# Mutating a minibinder against a halobacterial MarR regulator

The surface this binder covers, on a MarR family transcriptional regulator from Halobacteria, is a largely hydrophobic patch of helices with charged residues at its rim and a proline-containing loop alongside. All structures and outcomes here are computed, and none of these binders has been made or assayed.

Target sequence: MCRERNREPAWVAAVRLALLRGRVDVESVLAEANLGADHERTVEDVLRAMADRDLLERADGSDRYHPGPVLLESAPEPAARLNVSDGGVHRWGSHS

Starting binder: MSKEEELELLKRLIEEKAEMVMGFVFKDPEEGRELKRLVEAHKRIFLRFMEILEEKGEEAKEDDIDPVIDFGRAALSVIREAIRIWYAQQ

This is the structural model for those sequences.
Amino acid sequence: MCRERNREPAWVAAVRLALLRGRVDVESVLAEANLGADHERTVEDVLRAMADRDLLERADGSDRYHPGPVLLESAPEPAARLNVSDGGVHRWGSHS
Amino acid sequence: MSKEEELELLKRLIEEKAEMVMGFVFKDPEEGRELKRLVEAHKRIFLRFMEILEEKGEEAKEDDIDPVIDFGRAALSVIREAIRIWYAQQ
Repeated sequence: MCRERNREPAWVAAVRLALLRGRVDVESVLAEANLGADHERTVEDVLRAMADRDLLERADGSDRYHPGPVLLESAPEPAARLNVSDGGVHRWGSHS
Repeated sequence: MSKEEELELLKRLIEEKAEMVMGFVFKDPEEGRELKRLVEAHKRIFLRFMEILEEKGEEAKEDDIDPVIDFGRAALSVIREAIRIWYAQQ
């Protein structure tokens, strides 16, 4: 028997970080969702599930994720407005 | 309620409430645009996951369905938060 975890805050935080910063990792999700380190495994599981569904893509050789094809296809703005190639700064673009 | 029934309820609620948010006028236009972007992104992701499940039809397994339910609940929470923010401005 496993207790239902707080997966909703992790999902919400991860999508928000991916859209606004262009990168996501466990530490940033914990901070964004206001979750303690005891939720680290839950966040790891959520990010892996998001990557399994192409919402995120894991950067090679690291524990960092970038927006995946499904997220980019679903974003209201074209993907070209996200600066994902240079390490993702906190921006959606210059016009909002 | 079955998992399929929950998915259909989530779909109905997400579509209905996201449409409500898209019609709101927020006091801060920049905040309004950001909230609408988040709401629309979550709705589109959920509907995309629903399309994938529907392509599998009766062959969809619990492992295919449960993450979509989890995400649907998360998407609805984002939309409800946007509604709450708008109400606080009235």

The 90-residue binder lays helix 2 across target Val15, Arg16, Arg53, Leu55, Ser74 and Pro76, and helix 3 against target Glu8, Trp11 and Val12. Salt bridges join binder Arg48 to target Glu73 and binder Asp70 to target Arg7. Each candidate is built on and compared with the reference, meaning the best design so far. All mutations are in the binder.

## Arg44→Met

Arg44→Met leaves predicted binding about the same. Methionine meets target Ser74 from helix 2 just as arginine does, so that contact seems not to need a charge. Binder Glu40 loses touch with target Pro76, and the starting design remains the reference.

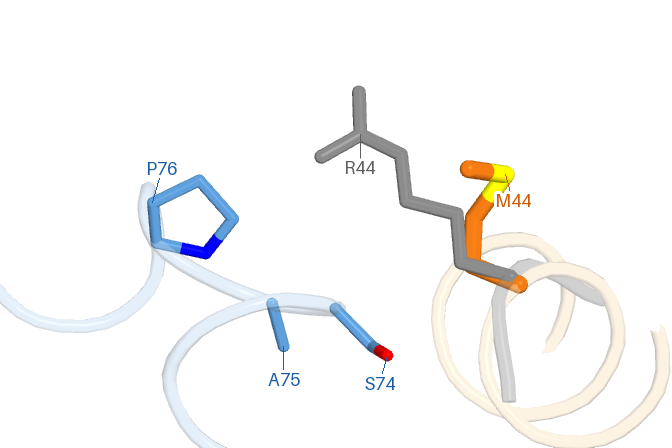
Arg44→Met beside target Ser74, Ala75 and Pro76, with the old side chain gray, the new one orange and target residues blue. The close-ups each come from a single predicted structure, whose polar contacts are dashed; the description keeps to bonds found in a majority of the models.

## Ile45→Thr

Ile45→Thr is predicted to impair binding and is dropped. Isoleucine on helix 2 rests against target Leu55, whereas the threonine candidate cannot be placed reliably on the target. A smaller, polar side chain probably covers the leucine poorly.

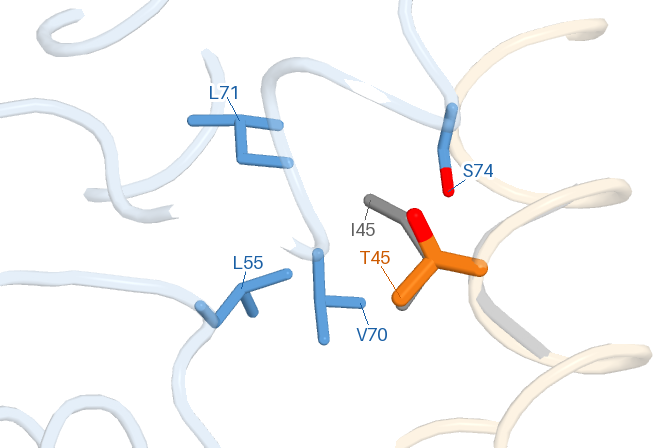
Ile45→Thr, laid onto the reference pose, with target Leu55, Val70, Leu71 and Ser74.

## Arg44→Ser

With Arg44→Ser, predicted binding is essentially unchanged, so the reference stands. Even serine reaches target Ser74, suggesting that length matters little here. Contacts from binder Leu38 to target Arg16 and binder Glu40 to target Pro76 disappear without evident cost.

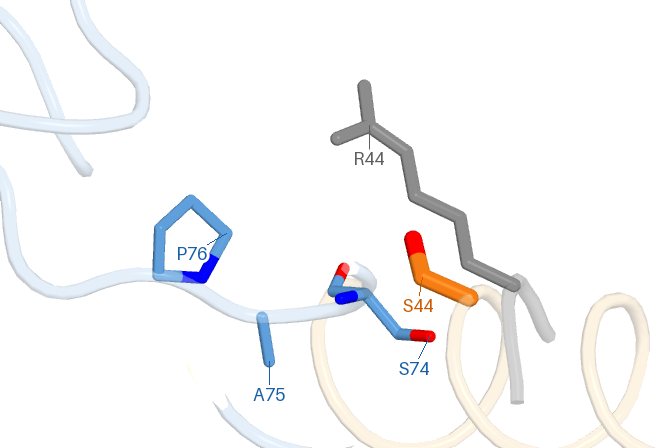
Arg44→Ser next to target Ser74, Ala75 and Pro76.

## Arg33→Ala

Arg33→Ala has no appreciable effect on modelled binding and is not kept. Neither side chain at this helix 2 position engages the target consistently, so there is presumably little to lose by trimming it.

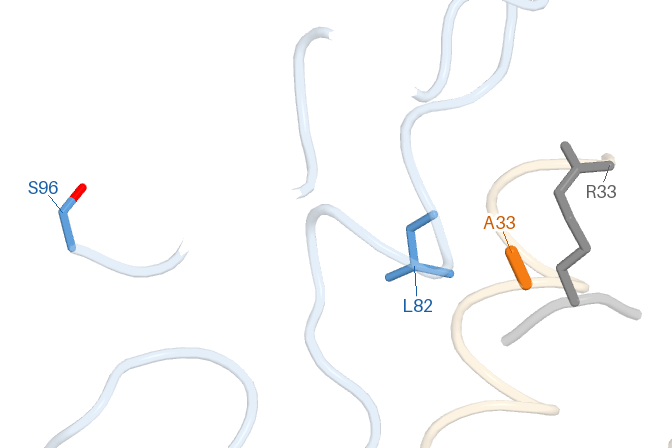
Arg33→Ala with target Leu82 and Ser96.

## Glu40→Gln

Predicted binding holds level with Glu40→Gln. Glutamate on helix 2 lies against target Pro76, while its neutral counterpart only grazes target Ser74. Neither the charge nor this proline contact appears essential, and the reference is unchanged.

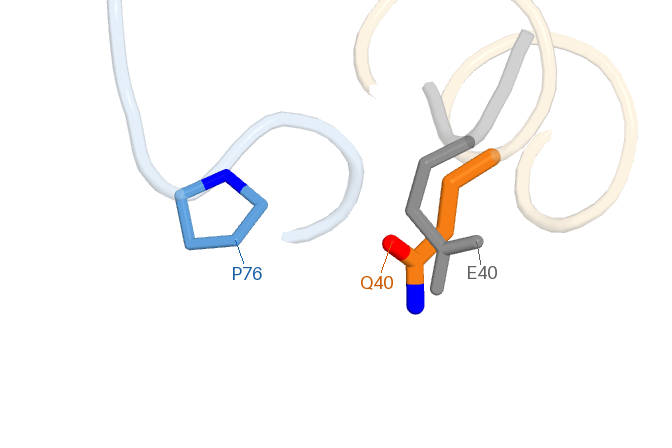
Glu40→Gln beside target Pro76.

## Glu40→Arg

Reversing the charge with Glu40→Arg is also neutral for predicted binding. Arginine gives up target Pro76 and finds no lasting partner, while binder Ile45 picks up target Ser74. Position 40 looks permissive, and glutamate stays.

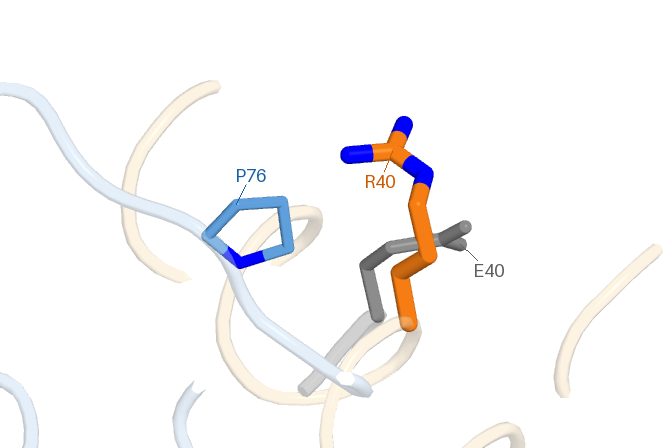
Glu40→Arg beside target Pro76.

## Glu16→Lys

Glu16→Lys makes little difference to computed binding and is set aside. This binder position is on helix 1, away from the interface, where neither charge has a regular target partner.

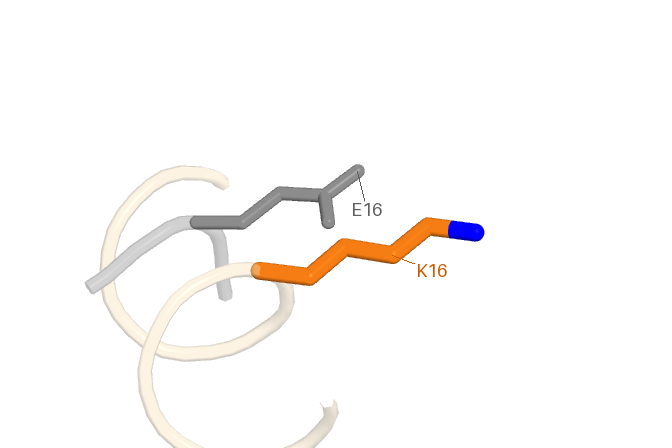
Glu16→Lys, with no target residue near enough to draw.

## Ala74→Asn

Ala74→Asn is expected to impair binding, so alanine stays. Its methyl group on helix 3 sits against target Glu8, and with asparagine no dependable binding pose emerges. Crowding is a plausible cause, though there are no trustworthy new contacts to confirm it.

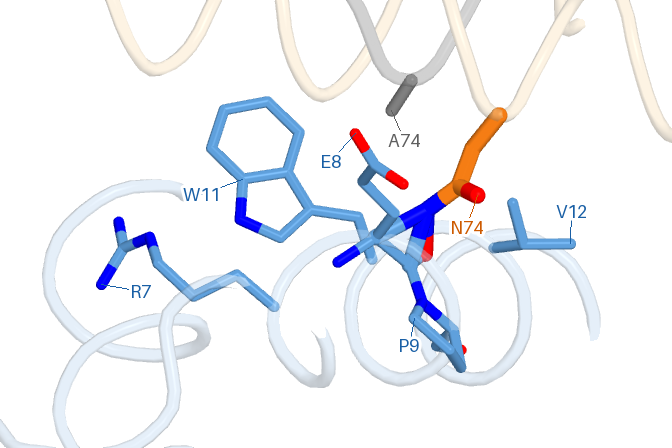
Ala74→Asn among target Arg7, Glu8, Pro9, Trp11 and Val12.

## Ile45→Met

The prediction for Ile45→Met is impaired binding, and the candidate is discarded. A pose with isoleucine against target Leu55 gives way to an uncertain placement. Methionine keeps the hydrophobicity and threonine keeps the branching, yet both fall short, which suggests that this site needs the two properties together.

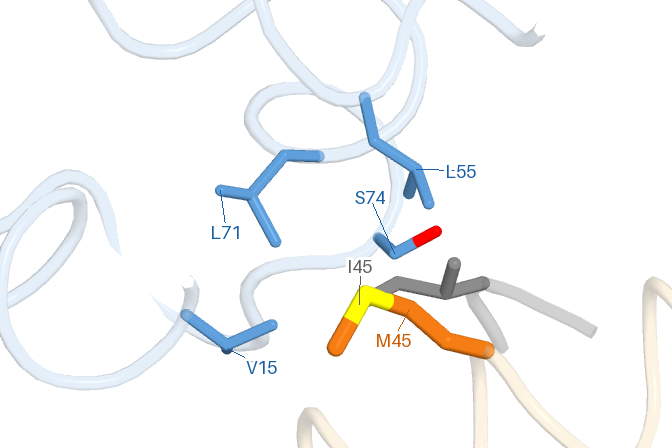
Ile45→Met with target Val15, Leu55, Leu71 and Ser74.

## Phe49→Met

Phe49→Met is predicted to improve binding and becomes the reference. Phenylalanine on helix 2 contacts target Arg53 and Leu55; methionine keeps the leucine and exchanges the arginine for target Trp11.

The binder also shifts. Its Ile52 now meets target Val70, while its Leu38 and Ile45 let go of target Arg16 and Leu55, respectively. A flexible chain may let the helix settle where a rigid ring does not, so the benefit need not be purely local.

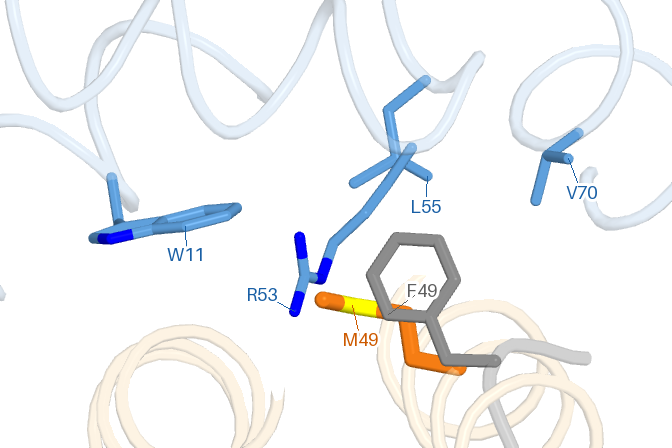
Phe49→Met among target Trp11, Arg53, Leu55 and Val70.

## Val78→Phe

Adding Val78→Phe improves predicted binding, and it is carried forward with Met49. Valine on helix 3 touches target Val12, and phenylalanine retains that contact while extending to target Trp92. The larger ring likely buries more nonpolar surface. Elsewhere, binder Ala74 gains target Trp11, and a salt bridge from binder Arg37 to target Glu77 is lost.

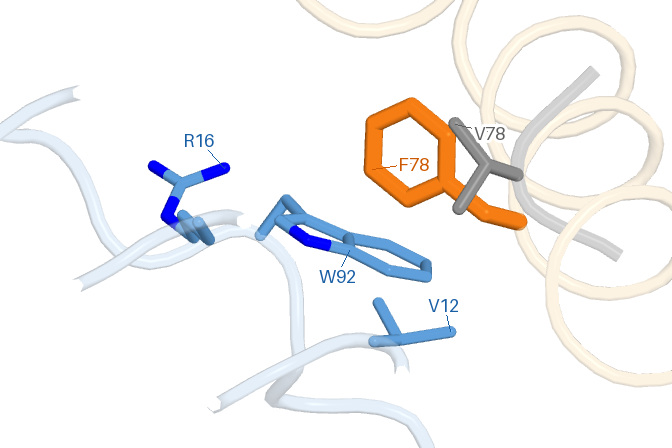
Val78→Phe with target Val12, Arg16 and Trp92.

## Arg37→Tyr

Arg37→Tyr is predicted to improve binding greatly, and it joins Met49 and Phe78 in the reference. Arginine on helix 2 leans on target Pro76. Tyrosine reaches target Leu19, Pro76, Pro78 and Leu82, spanning a helix and the loop, and binder Arg44 also comes into contact with target Pro76.

Prolines and leucines offer nonpolar surfaces that suit a flat aromatic ring, which probably explains its advantage over a flexible, charged chain.

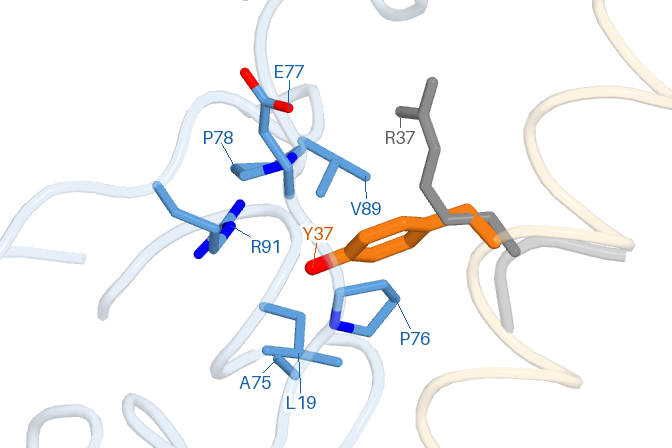
Arg37→Tyr with target residues including Leu19, Pro76, Glu77 and Pro78.

## Tyr37→Val

Tyr37→Val impairs modelled binding, so tyrosine is retained. Its broad contact with the target's leucines and prolines shrinks to a faint brush with target Pro76 and Ala79, although binder Ile45 gains target Val15. Hydrophobicity alone seems insufficient without the reach of the ring.

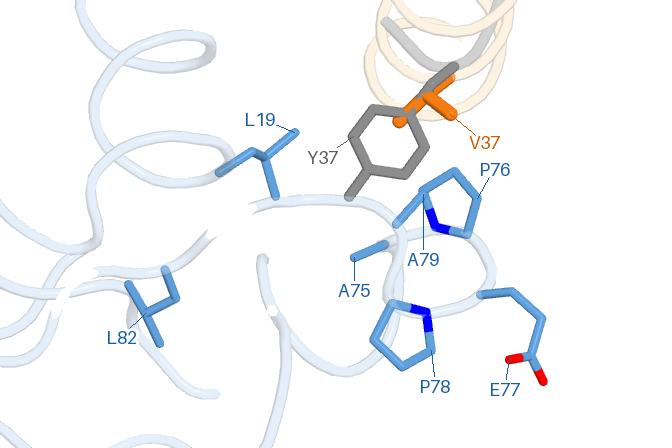
Tyr37→Val with target residues including Leu19, Pro76, Pro78, Ala79 and Leu82.

## Ala74→Ile

Ala74→Ile is predicted to impair binding and is not adopted. Isoleucine touches target Glu8 and Trp11 as alanine does, but the surroundings change. Binder Asp70 loses its salt bridge to target Arg7, binder Asp63 its backbone hydrogen bond to target Arg53, and binder Ile52 its contact with target Val70.

A new hydrogen bond from binder Ser77 to target Glu8 and a contact from binder Ile45 to target Ser74 apparently do not compensate. Since polar asparagine also fares worse than alanine, size is the likely problem.

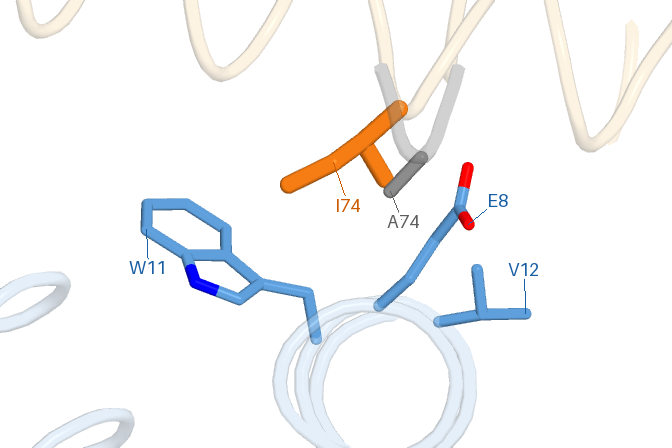
Ala74→Ile against target Glu8, Trp11 and Val12.

## Glu40→Gln alongside Tyr37, Met49 and Phe78

On this reference, Glu40→Gln again leaves predicted binding much as it is. This time glutamine preserves the contact with target Pro76, and binder Ile45 adds target Val15. The charge still looks dispensable, and the mutation is not kept.

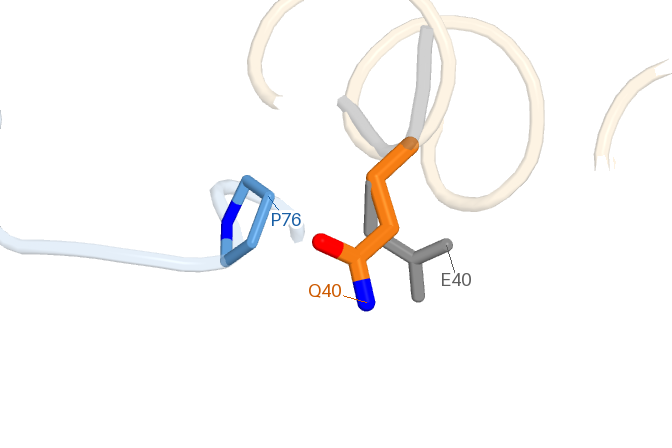
Glu40→Gln next to target Pro76.

## Arg33→Glu

Arg33→Glu is predicted neither to improve nor to impair binding, and the reference holds. Unlike the unengaged arginine, glutamate touches target Ala79, while binder Glu34 and Arg48 gain packing against target Leu82 and Glu73, respectively. The contacts do not explain why these additions bring no benefit.

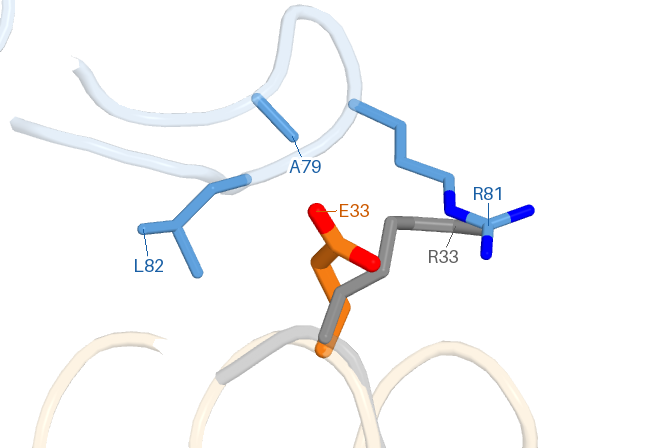
Arg33→Glu near target Ala79, Arg81 and Leu82.

## Arg37→Tyr + Phe49→Met + Val78→Phe

The best candidate overall carries Arg37→Tyr + Phe49→Met + Val78→Phe. It is predicted to bind far better than the start, with a confidently modelled interface.

Final binder: MSKEEELELLKRLIEEKAEMVMGFVFKDPEEGRELKYLVEAHKRIFLRMMEILEEKGEEAKEDDIDPVIDFGRAALSFIREAIRIWYAQQ

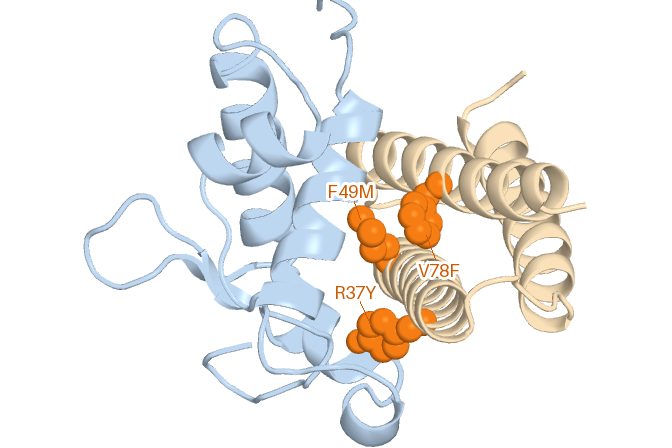
The whole final complex, with the target pale blue, the binder pale orange and side chains that differ from the start as orange spheres.

## What this target wants from a binder

The predictions favor nonpolar side chains fitted to each site. On binder helix 2, that means an aromatic Tyr37 between target Leu19 and the proline-containing loop, with branched Ile45 and flexible Met49 both against target Leu55 in the final model. On helix 3, it means a small Ala74 by target Glu8 and Trp11, and a bulky Phe78 over target Val12. The contacts of Met49 with target Trp11 and Phe78 with target Trp92 do not persist in that model, so they are less dependable guides.

Binder His42 and Phe71 fill out this core at target Val15. Around it, binder Glu34, Arg48 and Asp70 form salt bridges with target Arg16, Glu73 and Arg7, respectively, though no mutation tests any of these residues directly.

Binder positions 16, 33, 40 and 44 tolerate the substitutions tried but show no predicted gain. The changes to avoid, on these predictions, are shrinking Tyr37 to valine, replacing Ile45 with threonine or methionine, and enlarging Ala74.